# A minibinder for a PNKP phosphatase domain protein, swap by swap

Our target is the polynucleotide kinase PNKP phosphatase domain-containing protein from the TACK group.

Here is its sequence, possibly just one domain: MDRYLPKKFQLAAVFDLDGVLFDVSKRLEKTLEEIGVKNLNELSKTQKRIFWDIFLSTKYMYLDRPNIKLVKHIQDLKSNNVKIIIVTGRREDRQGEYTLKQLQEAGIEYDEIYFRPPGYYQKDYVFKTEIVKKLLRRGYKIIEFWDDNKEVIKRVKELLPYTNVIYYDF

And here is the starting minibinder: MKLFKLIVRNEKGDVEMVKVFPAGRVDETLESVVAVEFEDYDEESRKKILEELLKLAKEKSKEGEDVPEITVKKEKKKN

Every structure and outcome I describe is a computer prediction, and none has been tested in the laboratory.

## The first helix and the loops

We begin with E37Y, in the binder's first helix, where the glutamate lies against the target's K134 and forms a salt bridge with it. By the score, this mutant is far inferior to the start, which remains our working design. The mutant cannot be placed on the target with confidence, so I have no new contacts to describe. Losing the charge pair, adding a bulky ring, or both could be responsible.

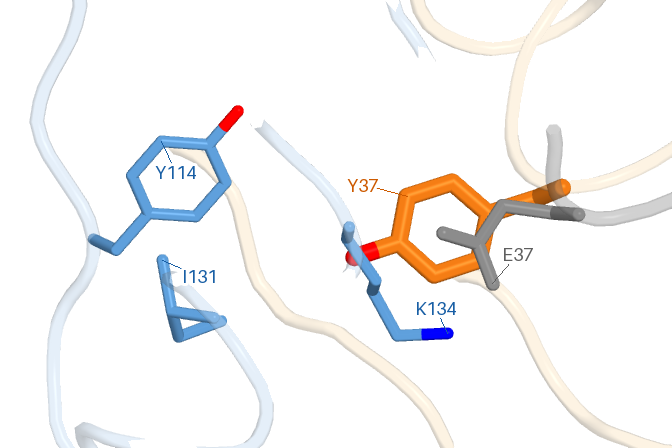
E37Y, with the old side chain in gray, the new one in orange, and the target's Y114, I131 and K134 in blue. Only one of the repeated predictions is pictured each time, with dashes for its possible hydrogen bonds; some don't hold up in repeat predictions, and the text doesn't count them.

Now take V15A, in a binder loop, where the valine rests on the target's P117 and P118. This mutant is superior by the score and becomes the working design. The alanine only grazes those prolines, so here less contact comes with a better result. Perhaps the branched valine crowds a rigid stretch of the target, and a methyl group fits more easily.

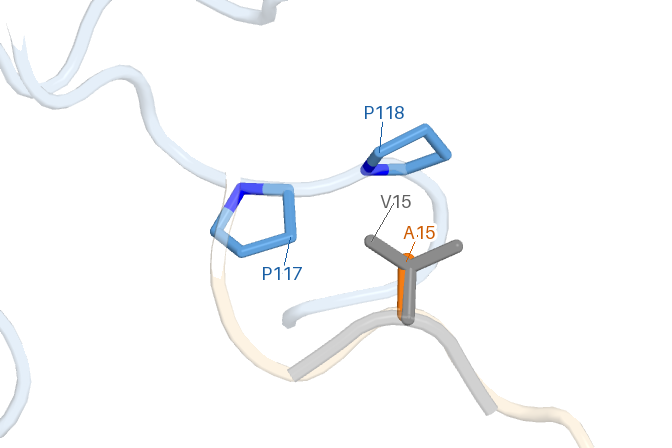
V15A beside the target's P117 and P118.

R25H sits in another loop. The arginine forms salt bridges with the target's D111 and E112 and a hydrogen bond to Y140, but it also lies near the positive K83 and R138. The score is about the same, and as with any tie, we keep the working design. Histidine makes no lasting contact, so attraction and repulsion may be disappearing together.

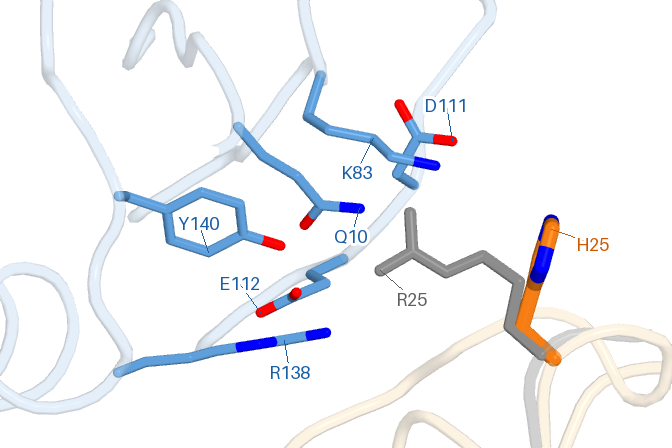
R25H among the target's K83, D111, E112, R138 and Y140.

Back in the helix, E28P replaces a glutamate that hydrogen-bonds to the target's Q10 and pairs with its R138. The result is far inferior by the score, and we leave it behind. Proline keeps neither interaction. Elsewhere, the binder's V20 gains the target's I113, while its L3 and M17 lose the target's Y110 and K134, respectively. Proline lacks the backbone hydrogen that a helix relies on, so it may disturb the binder's shape as well.

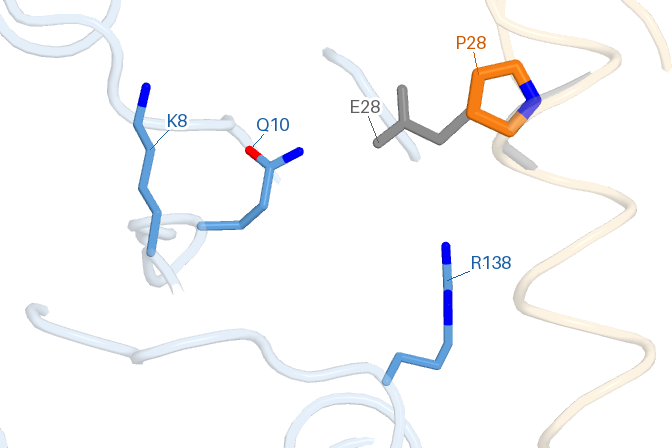
E28P near the target's K8, Q10 and R138.

What about V67L? This loop valine leans on the target's L100. The mutant comes out roughly level by the score, so valine stays. Leucine meets the same residue, and its extra carbon apparently adds little.

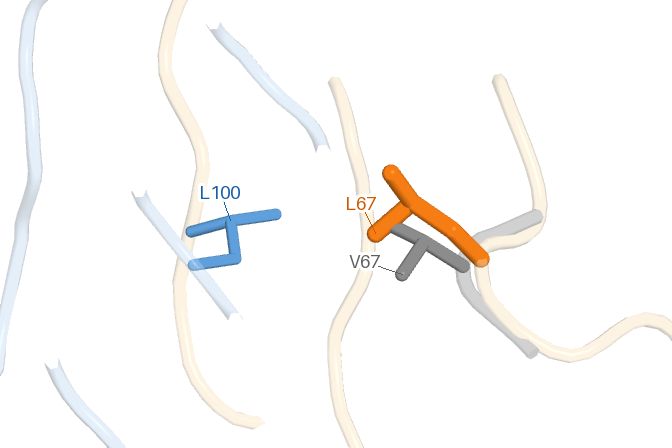
V67L next to the target's L100.

## The paired strands

The binder's second strand pairs, backbone to backbone, with a strand of the target. Here K19V replaces a lysine that forms a salt bridge with the target's E112 and lies along Y114, hydrogen-bonding to it. By the score the mutant is superior, and the working design now carries both V15A and K19V.

Valine keeps the contact with the tyrosine but gives up the polar interactions. The binder's V20 now reaches the target's I113, and its V33 reaches the target's R138. That arginine loses its salt bridge to the binder's E28, but is also no longer close to the binder's like-charged R25. Meanwhile, the binder's L3 leaves the target's Y110. Valine favors strands and may steady the pairing, though we cannot separate that from these rearrangements.

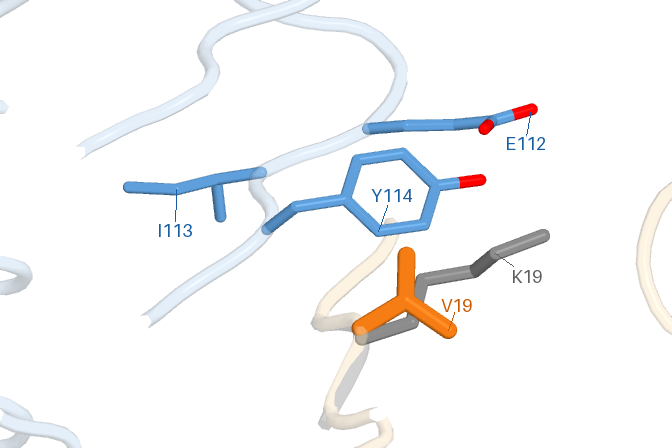
K19V opposite the target's E112, I113 and Y114.

Stay at that position for V19I, which enlarges the valine resting on the target's Y114. The score hardly moves, and we keep valine. Isoleucine touches the target's E112 as well as Y114; the binder's L3 regains the target's Y110, and its V20 loses the target's I113. Both side chains are nonpolar and branch next to the backbone, which may be why they serve about equally.

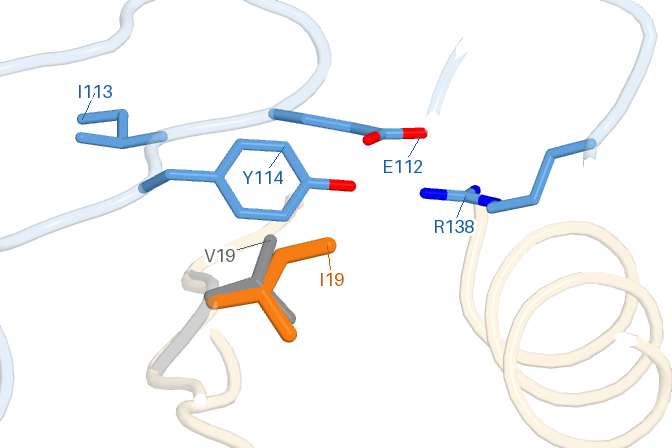
V19I with the target's E112, I113, Y114 and R138.

Next door is V20L. This valine nestles among the target's L100, I113 and F115, with a backbone hydrogen bond to I113. By the score it is a near tie, so valine remains. Leucine preserves all of that, while the binder's L3 picks up the target's Y110 and its V67 lets go of the target's L100. This hydrophobic patch seems able to accommodate either size.

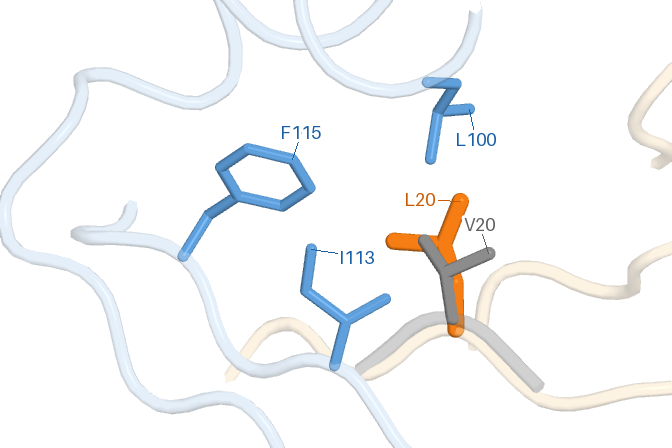
V20L against the target's L100, I113 and F115.

## Polar residues around the rim

We return to the helix with E28H. In the working design, the glutamate's remaining contact is its hydrogen bond to the target's Q10. The mutant scores about the same and is not adopted. Histidine also bonds to that glutamine, although the binder's R25 loses its hydrogen bond to the backbone of the target's D111. A negative charge therefore looks dispensable here, which suggests that the earlier trouble lies with proline itself or with losing the bond to Q10.

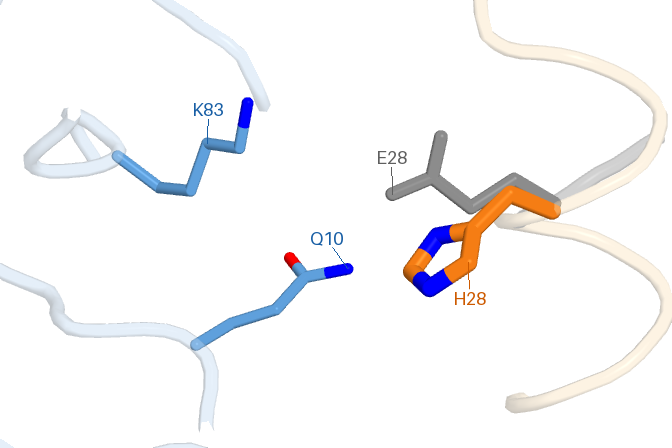
E28H near the target's Q10 and K83.

E16D shortens a glutamate on the second strand that only brushes the target's P117. We see essentially no change by the score, and glutamate stays. Aspartate is just as marginal, and with the charge preserved, the target probably sees little difference.

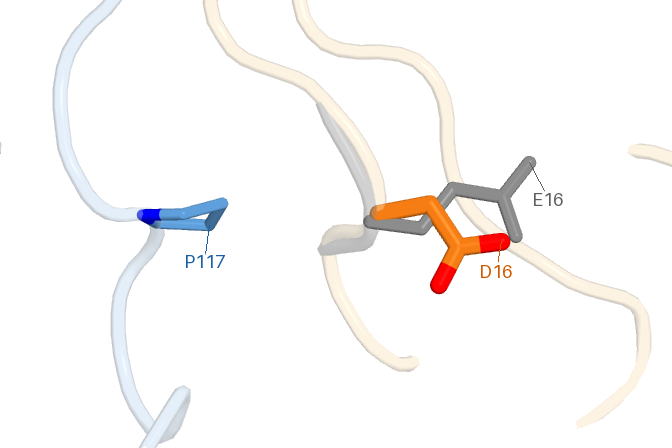
E16D beside the target's P117.

Now consider E39I, in the loop after the helix, where the glutamate forms a salt bridge with the target's R137. This one is far inferior by the score and is dropped. Isoleucine finds no stable partner, and the binder settles into a different position. Its R25 also loses the salt bridge to the target's E112, along with its packing and backbone hydrogen bond at D111. My reading is that the charge pair with R137 helps hold the whole binder in place.

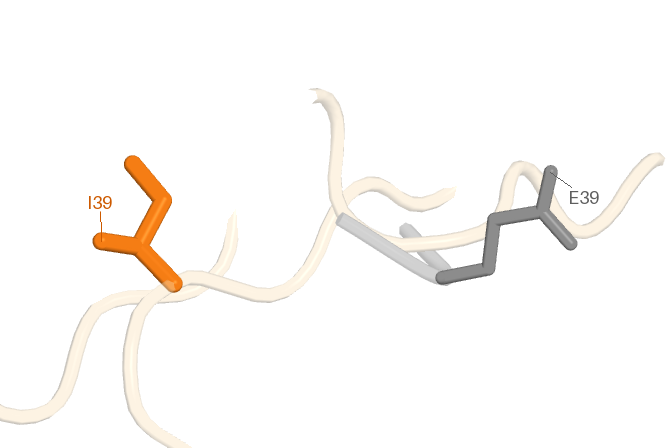
E39I, with the old binder overlaid on the new pose and no target residue near enough to draw.

With R25T we revisit the loop arginine. It now lies against the target's D111 and bonds to its backbone, forms salt bridges with D111 and E112, and hydrogen-bonds to Y140, with the positive K83 still nearby. The mutant is on a par with the working design by the score, so arginine stays. Threonine has no persistent contact with the target, which suggests that this elaborate network brings little net benefit.

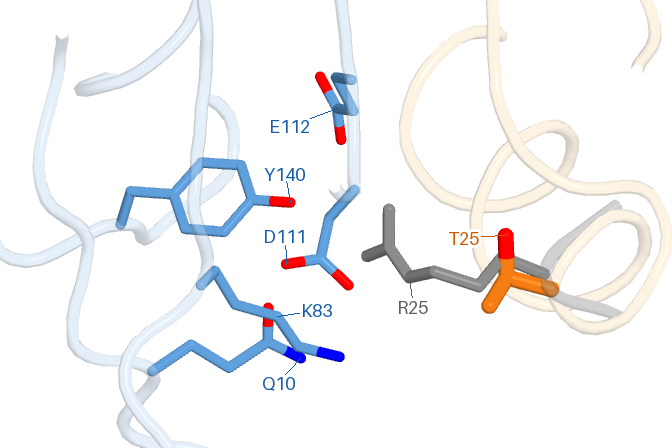
R25T among the target's K83, D111, E112 and Y140.

R25N puts a small amide in place of that same arginine and its links to the target's D111, E112 and Y140. Again the score is about level, and nothing is carried forward. Asparagine just skims the target's D111. Water competes well for exposed charges, which might explain why these salt bridges are so easily spared.

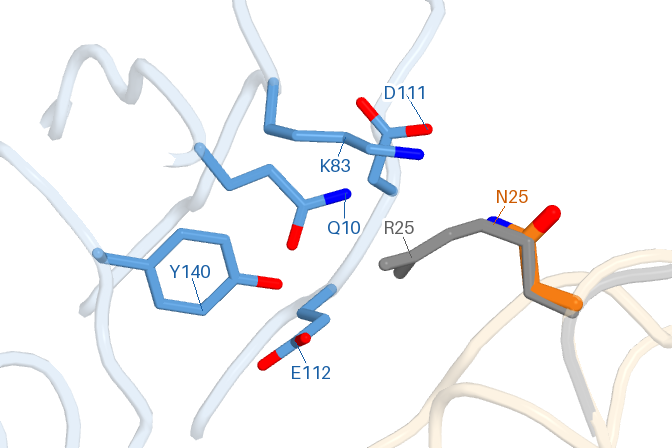
R25N with the target's K83, D111, E112 and Y140.

## The sheet and its neighboring loop

On the first strand, L3F replaces a leucine that touches the target's L100. The score barely distinguishes the two designs, and leucine remains. Phenylalanine lies against the target's Y110 instead, and the binder's V36 gains a backbone hydrogen bond to the target's R137. It looks like an even trade of hydrophobic partners.

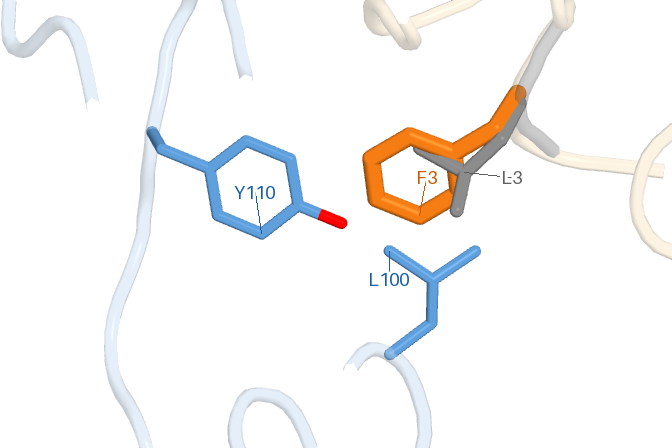
L3F near the target's L100 and Y110.

V18I takes us to the second strand, where the valine contacts the target's E92 and P117 and shares a backbone hydrogen bond with F115. This mutant is comparable by the score, so we keep valine. Isoleucine reproduces those interactions, and presumably its added methyl group finds nothing useful to do.

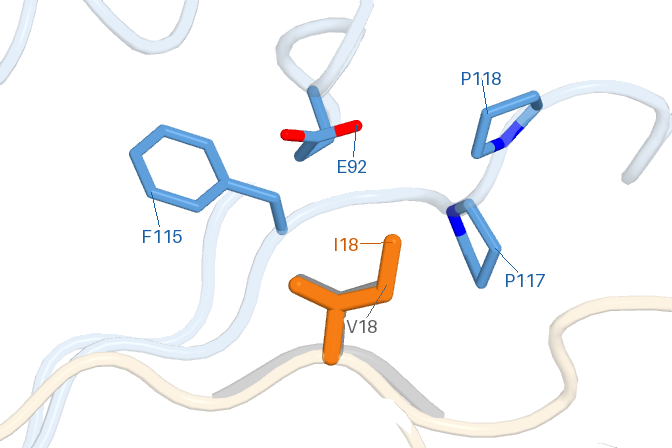
V18I alongside the target's E92, F115, P117 and P118.

Suppose the charge is reversed, with R25E. Remember that the arginine pairs with the target's acidic D111 and E112 and bonds to Y140. The score stays about where it is, and so does the working design. Glutamate rests against the target's D111 despite their like charges, and the binder's S32 loses its packing against the target's R138. The contacts don't explain why this costs so little, but the result agrees with the histidine, threonine and asparagine mutants.

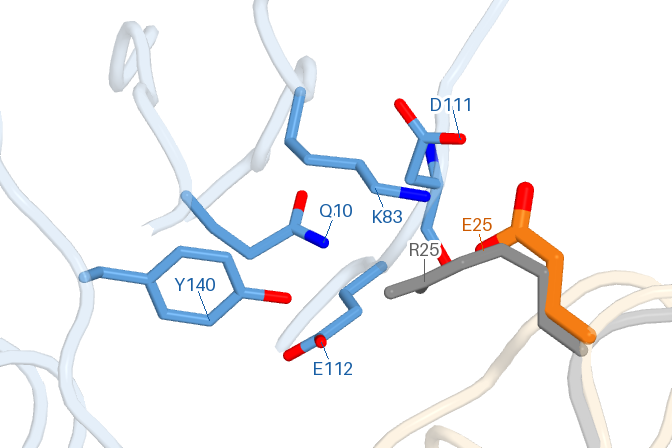
R25E near the target's K83, D111, E112 and Y140.

P22L changes a second-strand proline that sits against the target's D111. By the score, the mutant is neither superior nor inferior, and proline stays. Leucine keeps that contact and adds a backbone hydrogen bond with D111, while the binder's L3 gains the target's Y110. However, the binder's R25 loses its packing and backbone bond at the target's D111, and its salt bridge to E112. These changes may cancel, or may simply matter little.

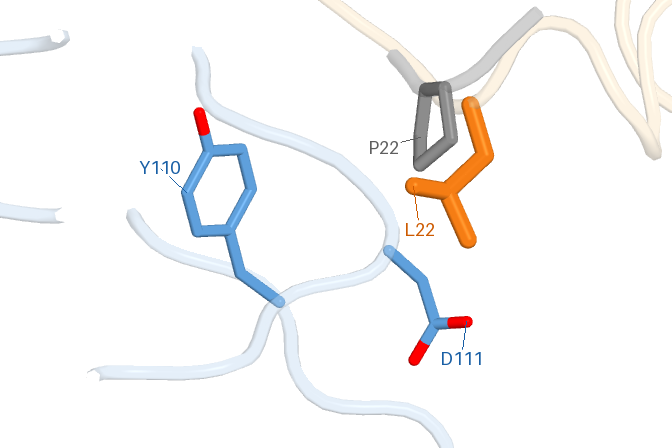
P22L beside the target's Y110 and D111.

## The whole interface

The best design overall carries V15A and K19V. It is far superior to the start by the score, and its interface is predicted with confidence.

Here is its sequence: MKLFKLIVRNEKGDAEMVVVFPAGRVDETLESVVAVEFEDYDEESRKKILEELLKLAKEKSKEGEDVPEITVKKEKKKN

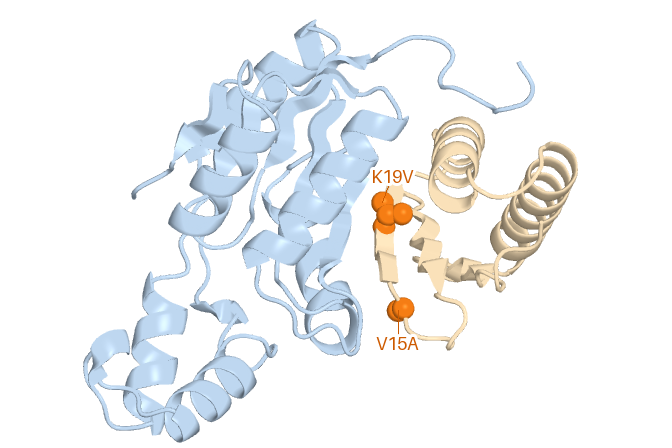
The final complex, with the target in pale blue, the binder in pale orange, and the side chains that differ from the start as orange spheres.

So what does this target want from a binder? The predictions favor a strand whose positions 18 and 20 pair with the backbone of the target's F115 and I113, carrying modest hydrophobic side chains. Valine or isoleucine serves at 18 and 19, and valine or leucine at 20. At 19, valine is preferred to lysine despite the lost salt bridge. Binder position 15, facing the target's prolines, does better with a small alanine, while larger hydrophobic residues at 3 and 67 bring no gain.

The predictions also favor keeping the binder's glutamates at 37 and 39, opposite the target's K134 and R137. They argue against tyrosine at 37, isoleucine at 39 and proline in the helix at 28, where glutamate or histidine can bond to the target's Q10. Binder position 25, for all its contacts, tolerates every replacement tried, so a salt bridge in a model needs testing before you count on it.